Student: This site on an Enterococcus phosphoesterase mixes acidic and amide side chains with hydrophobic ones, along strands and loops. How can a nanobody cover the greasy parts while satisfying polar groups that give up their water?

The target is: MKALIVSDSHGATEELQLLRQRYEGIVDVMLHCGDSELPEDHPALQGFQVVNGNRDLYGSTFQEEYLNEIKGTTIYMVHGHWHGIKYSFKKVANRAKELNATIVCFGHSHVREASMVDQVLCINPGSFRFPKRYLEKSYVILTCDEHTNIVRFYDEKHKEINKFEISK

The starting nanobody is: QVQLVESGGGLVQAEGSLRLSCLVSGDVNSLNDIGWYRQAPGKQREFVARINFLDRTKYADSVRGRFTISKDNSKKTLYLQMGSLQPEDTAVYYCRLNYAQPYWGQGTQVTVSS

Co-folded model of the target and the binder:
Amino acid sequence: MKALIVSDSHGATEELQLLRQRYEGIVDVMLHCGDSELPEDHPALQGFQVVNGNRDLYGSTFQEEYLNEIKGTTIYMVHGHWHGIKYSFKKVANRAKELNATIVCFGHSHVREASMVDQVLCINPGSFRFPKRYLEKSYVILTCDEHTNIVRFYDEKHKEINKFEISK
Amino acid sequence: QVQLVESGGGLVQAEGSLRLSCLVSGDVNSLNDIGWYRQAPGKQREFVARINFLDRTKYADSVRGRFTISKDNSKKTLYLQMGSLQPEDTAVYYCRLNYAQPYWGQGTQVTVSS
Repeated sequence: MKALIVSDSHGATEELQLLRQRYEGIVDVMLHCGDSELPEDHPALQGFQVVNGNRDLYGSTFQEEYLNEIKGTTIYMVHGHWHGIKYSFKKVANRAKELNATIVCFGHSHVREASMVDQVLCINPGSFRFPKRYLEKSYVILTCDEHTNIVRFYDEKHKEINKFEISK
Repeated sequence: QVQLVESGGGLVQAEGSLRLSCLVSGDVNSLNDIGWYRQAPGKQREFVARINFLDRTKYADSVRGRFTISKDNSKKTLYLQMGSLQPEDTAVYYCRLNYAQPYWGQGTQVTVSS
């Protein structure tokens, strides 16, 4: 299973559309963790699964939570603004466990990170427009195979900047 | 392959009621994010209603209070109960499932006569 994960694009419309075009048809799922500040039918979001963020106030039709099993991997996604993710990932990880998800994706903090919390792989792709703590705007390509999960962070020029690899 | 087939459309008089169904087939275990959209002649397709894996619902303002979305995971079927129908509700109604990617049905025509 291969996933594109992006978050907190805050109206970086042209850049998001180019990212979509780069990965559509290549990945199994395209995930946007919220604060796109775009309407659901916007071309830049075509093919993305999108959750509502705290800045998505303009008639948003997005769901608050996403859950699906894709090629044997169960992924949970929220924006994280109600989950205290700036202080701890334990709440979102516990929620993922309740939903039988092994992976949770979120945003809100604009701080990219990948870590294991209570047997759940927690992924924040950072902000595609306004990164915090780090200089780079970022997104993630997640690769899950039978034995490993690999989280690759890329900058807006599509250069790999970090990797997190964990055995299943 | 995932397939969506809408049914239950037709011609109805204003203030009437209609129930739409969308049957989902293929390799899908649960209807975790599924909804209804519609397109009137000469207009862009617009959101009507959606329901998630927690049975939480969202409605367009134009249909809130008149339409009710529901689903039955065991039958892989989405429903739209439409009440107090008006001529402006005339459209092709589409089912959309958000899974690995968005999947669309072919649509069912709803025509509301005055």

Tutor: We can judge that edit by edit, each time against the current lead. All structures and binding effects here are model predictions rather than experimental findings. Numbering runs sequentially along each chain, without any antibody scheme.

Student: Will F53L, in CDR2, let the binder engage the target more strongly?

Tutor: No, far less strongly, by prediction. F53 rests against the target's E65, Y66, L67 and L99, while the variant has no reliable pose. Leucine probably cannot cover that patch as a broad ring does.

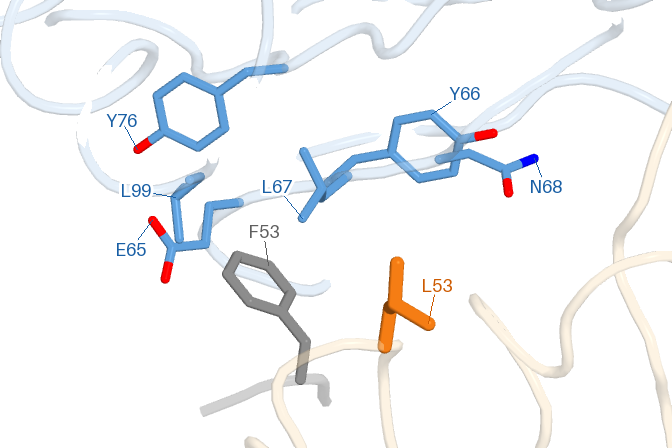
F53L beside target E65, Y66, L67 and L99, with the old side chain gray, the new one orange and target residues blue. Dashes in these pictures mark polar contacts in a single prediction; the description keeps to bonds found in a majority of the models.

Student: If Y99Q were made in CDR3, would binding suffer?

Tutor: Yes, predicted binding suffers badly. Y99 lies against target N68 and forms two hydrogen bonds, from its backbone to target Y66 and from its side chain to the backbone of target E69. Glutamine yields no dependable placement, perhaps because it lacks tyrosine's ring and reach.

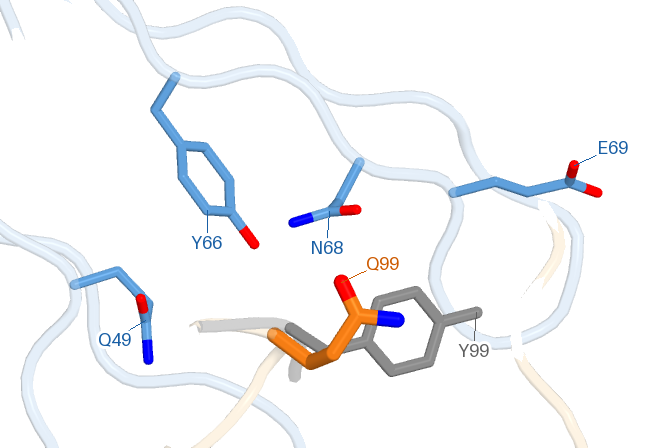
Y99Q laid onto the earlier pose, near target Y66, N68 and E69.

Student: Would Y99F tighten or loosen the grip?

Tutor: Loosen it greatly, the model says. The ring remains, yet the pose becomes uncertain. Only the hydroxyl is gone, which suggests that its bond to the target's E69 backbone matters.

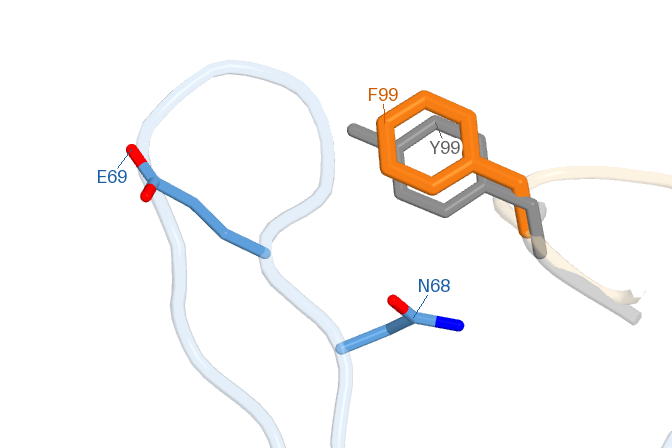
Y99F beside target N68 and E69.

Student: Good or bad for binding: N52A, in CDR2?

Tutor: Very bad, as predicted. N52 sits against target Q63, and with alanine the binder cannot be placed confidently. A methyl group may be too short to preserve that contact.

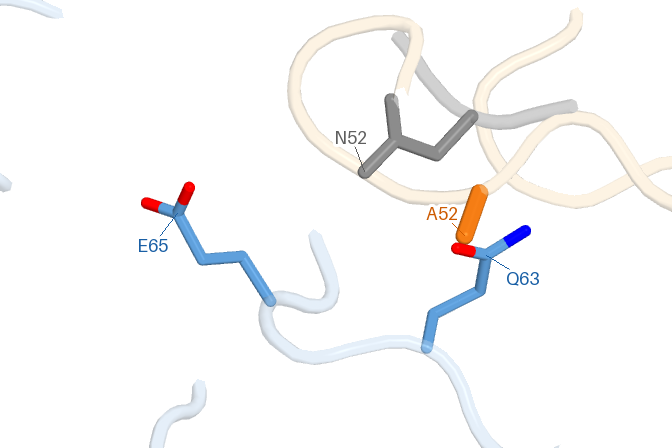
N52A laid onto the earlier pose, near target Q63 and E65.

Student: Does F53Y do anything to binding at all?

Tutor: Not really, it is predicted to be about neutral. Tyrosine still lies against target E65, L67 and L99, losing the Y66 contact but adding a hydrogen bond to E65. Either aromatic ring seems to suit this patch. The starting design remains the current lead.

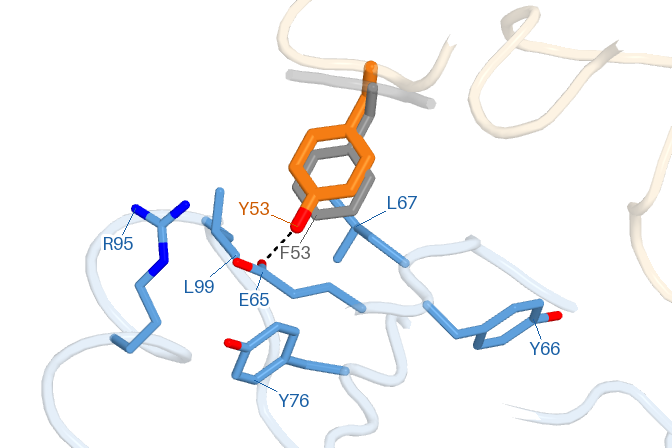
F53Y among target E65, Y66, L67 and L99.

Student: Will N52V with N98L, in CDR3, make the binder engage more strongly?

Tutor: No, modelled binding is far weaker. Originally N52 touches target Q63, while N98 touches target Q49 and bonds through its backbone to target N68. The variant has no trustworthy pose. Hydrophobic groups may suit these amides poorly, but neither edit can be blamed alone.

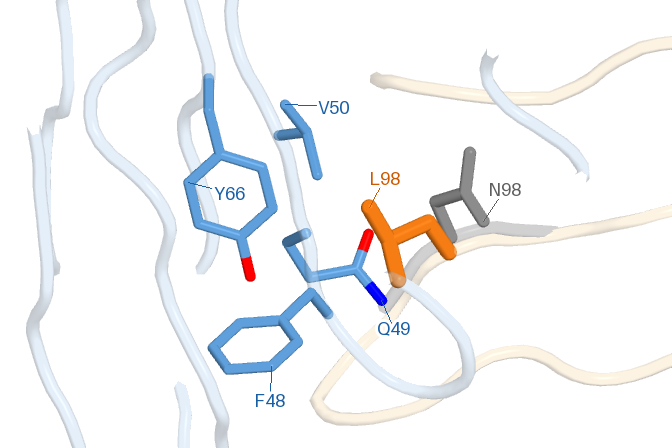
N98L laid onto the earlier pose, near target F48, Q49, V50 and Y66.

Student: Would binding suffer with A100L, also in CDR3?

Tutor: Yes, severely, in the prediction. A100 nestles against target I70, and leucine leaves the pose unresolved. There may be room for only a small side chain.

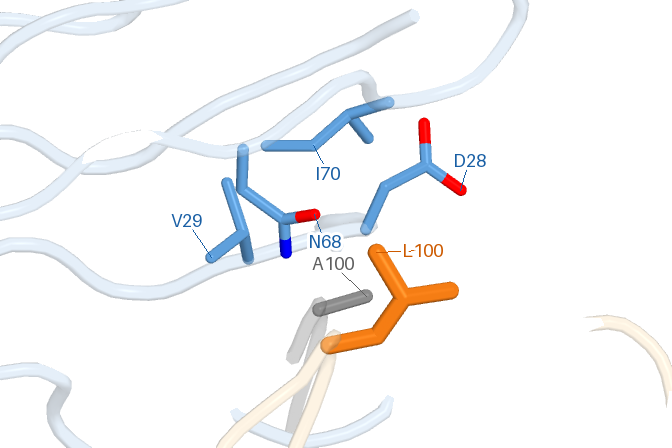
A100L beside target D28, V29, N68 and I70.

Student: Would N32I, in CDR1, tighten or loosen the hold?

Tutor: It is expected to loosen it sharply. N32 touches target L67 and hydrogen-bonds to its backbone and to target N68. Isoleucine's side chain can make neither bond, which may explain why no clear pose emerges.

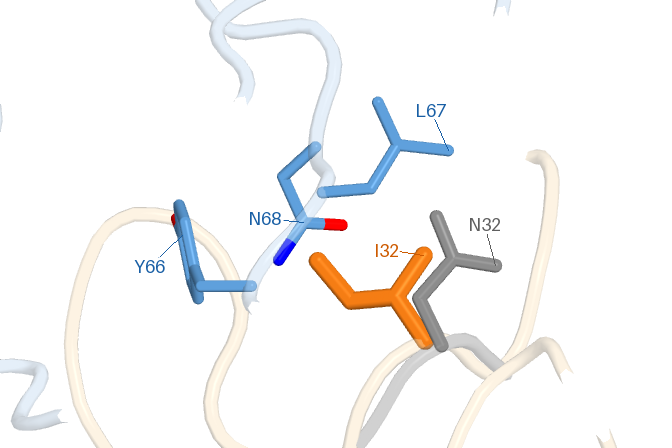
N32I laid onto the earlier pose, near target Y66, L67 and N68.

Student: Is S30N in CDR1 with Q101Y in CDR3 good or bad for binding?

Tutor: Bad, the model predicts. Neither residue at binder position 30 makes a lasting contact. Q101 grazes target Q49, whereas Y101 rests on target G47, and binder N29 loses its hydrogen bond to target E69. That loss may outweigh the new contact, though either edit could be responsible.

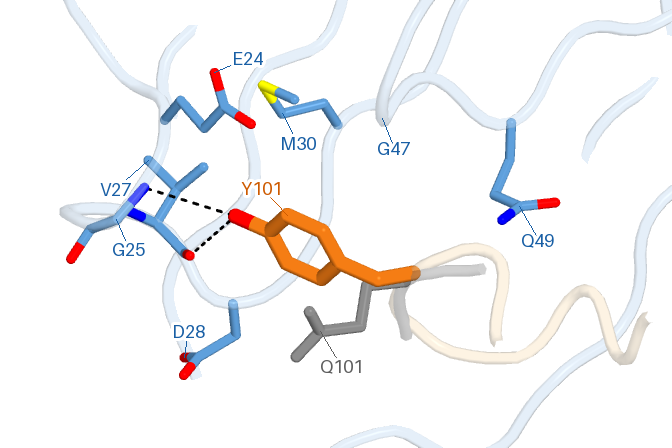
Q101Y near target D28, M30, G47 and Q49.

Student: Does Y99F together with Q101A affect binding at all?

Tutor: Yes, it weakens predicted binding. It removes the hydroxyl that bonds to target E69 and the side chain that brushes target Q49, leaving no reliable pose. The setback is smaller than with Y99F alone, for reasons the contacts don't reveal.

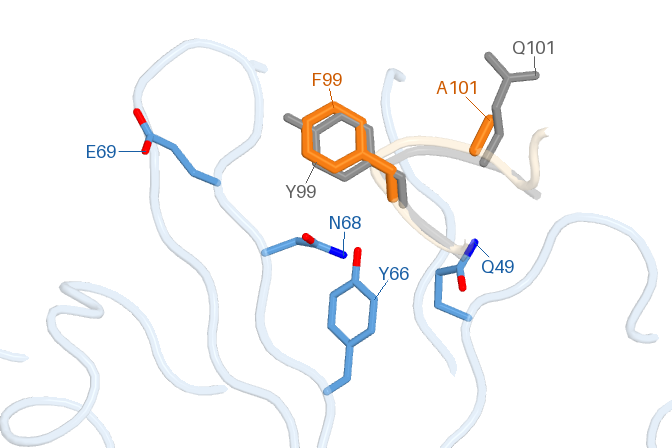
Y99F and Q101A beside target Q49, Y66, N68 and E69.

Student: Will V28F, in CDR1, let the binder engage more strongly?

Tutor: Yes, more strongly by prediction, and it becomes the current lead. Neither side chain steadily touches the target, so the effect is probably indirect, perhaps through loop shape. Binder N29 shifts its hydrogen bond to the backbone of target E69, binder S30 replaces N32 in bonding to target N68, and binder Y99 gains contact with target I70.

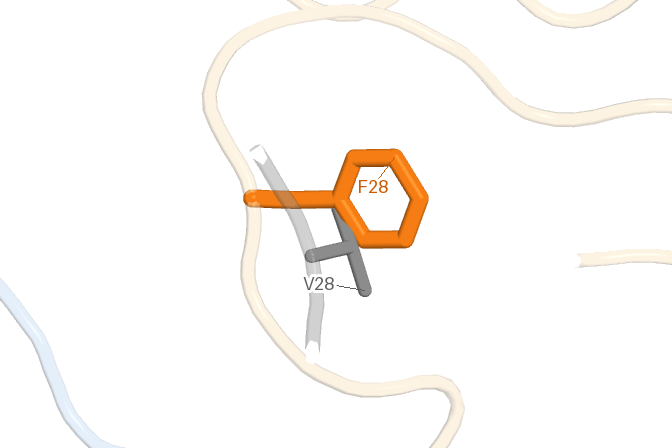
V28F, with no target residue close enough to be drawn.

Student: If L54E were added in CDR2, would binding suffer?

Tutor: No, predicted binding actually improves. Leucine only skims target E65 and R95, whereas glutamate forms a salt bridge with R95. That attraction apparently outweighs repulsion from nearby E65. The current lead now carries V28F and L54E.

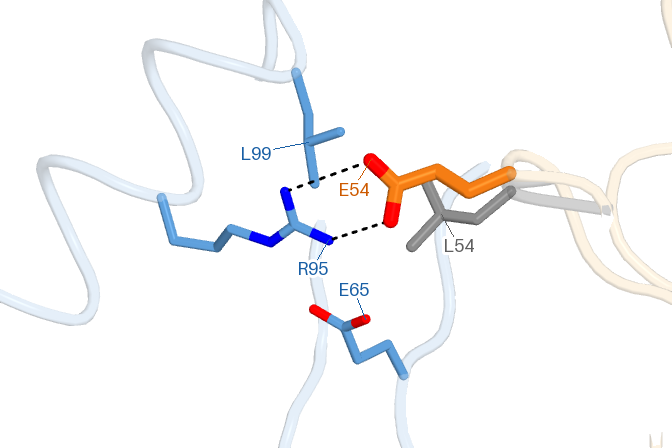
L54E beside target E65, R95 and L99.

Student: Would N32L with R50L, in CDR2, tighten or loosen the grip?

Tutor: Loosen it greatly, as modelled. In the current lead, N32 and R50 hydrogen-bond to the target backbone at L67 and T61 respectively, and R50 also leans on target Q63. Leucine side chains cannot supply those bonds, a plausible reason why the pose becomes uncertain.

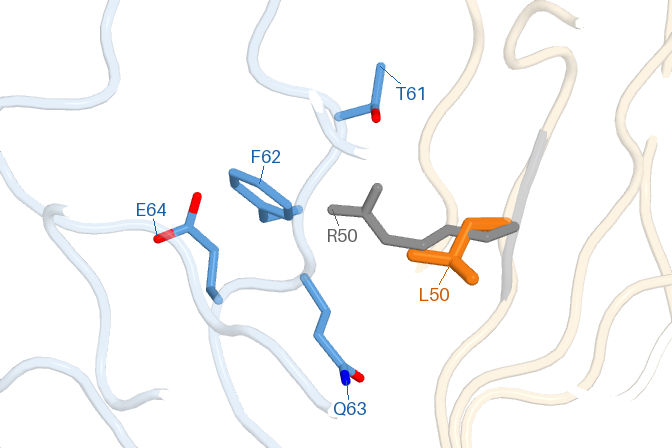
R50L laid onto the earlier pose, near target T61, F62, Q63 and E64.

Student: Good or bad: N32D with R50I?

Tutor: Very bad for predicted binding, again without a dependable pose. Aspartate is polar but lacks asparagine's hydrogen-bond donor, and isoleucine drops arginine's donors and charge. The same backbone bonds probably fail, though the two effects cannot be separated.

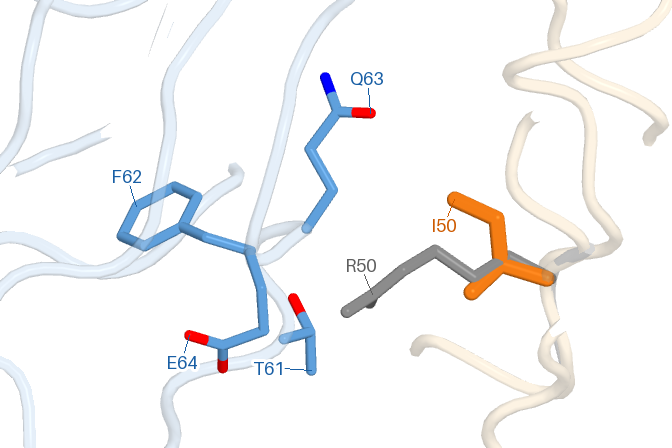
R50I laid onto the earlier pose, near target T61, F62, Q63 and E64.

Student: Does D33Q in CDR1 with P102R in CDR3 do anything to binding?

Tutor: Yes, it strengthens predicted binding, and both edits join the current lead. Q33 gives up aspartate's hydrogen bond to target Q63 but still touches it and reaches target Y66. Where proline rests on target G47, R102 bonds to the target backbone at E40 and F48.

Binder N98 gains a hydrogen bond to target Q63, and the backbone of binder Q101 gains one to target Q49. Meanwhile, binder Y37, N98 and A100 lose their packing against target E40, Q49 and I70 respectively. The added bonds and more positive charge may suit this acidic site, but neither edit earns the credit alone.

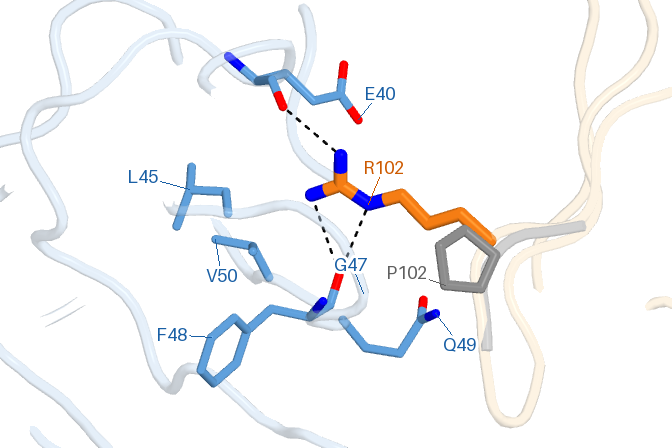
P102R beside target E40, G47, F48 and Q49.

Student: Will N29M, in CDR1, give stronger engagement?

Tutor: No, the predicted hold is far weaker. N29 bonds to the target's E69 backbone, while methionine finds no steady partner. Binder S30 and N98 also lose their bonds to target N68 and Q63, and binder Q33 leaves target Y66. The asparagine may help align a wider network.

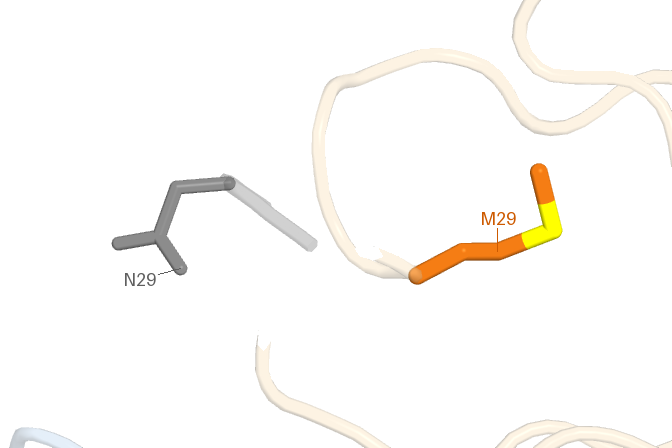
N29M with the old binder laid onto the new pose and no target residue close enough to be drawn.

Student: If E54D and N98S were made, would binding suffer?

Tutor: Yes, heavily, the model predicts. E54 pairs with target R95, and N98 bonds to target Q63 and N68, but the variant cannot be placed reliably. Both replacements are shorter, so either may fall short of its partner.

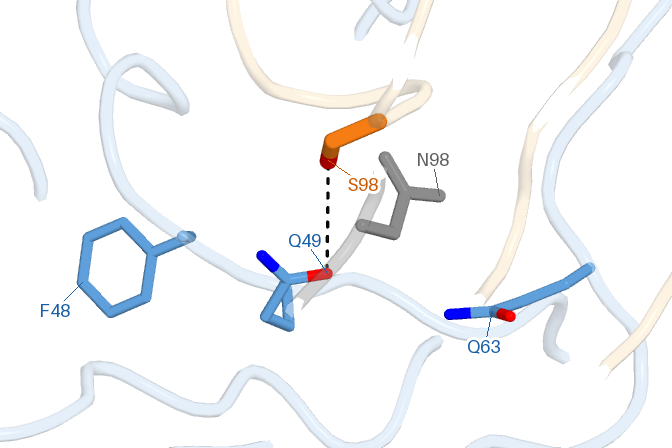
N98S near target F48, Q49 and Q63.

Student: Which design comes out best overall?

Tutor: The one carrying V28F, D33Q, L54E and P102R. It is predicted to bind far better than the start, with a confidently modelled interface.

Its sequence is: QVQLVESGGGLVQAEGSLRLSCLVSGDFNSLNQIGWYRQAPGKQREFVARINFEDRTKYADSVRGRFTISKDNSKKTLYLQMGSLQPEDTAVYYCRLNYAQRYWGQGTQVTVSS

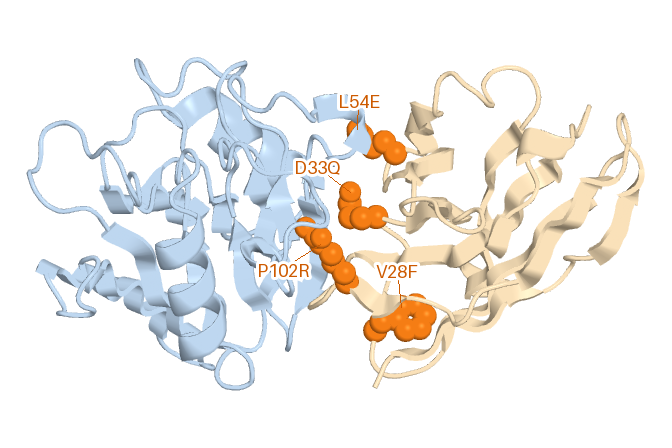
The whole final complex, with the target pale blue, the binder pale orange and side chains that differ from the start as orange spheres.

Student: So what does this target want from a binder?

Tutor: The predictions favor side chains that hydrogen-bond to its backbone. In the final design, binder N29 and Y99 reach target E69, binder N32 reaches target L67, binder R50 reaches target S60 and F62, and binder R102 reaches target E40 and F48. Binder Q33 and N98 meet target Q63, while binder Y37 and R96, never edited, hold target E40.

They also favor an aromatic ring at binder position 53 against target L67 and L99, glutamate at 54 facing target R95, and phenylalanine at 28, apparently as indirect support. They argue against removing the hydroxyl of binder Y99, putting leucine at 100, shortening E54 and N98 together, or trading the binder's contacting asparagines for hydrophobic side chains.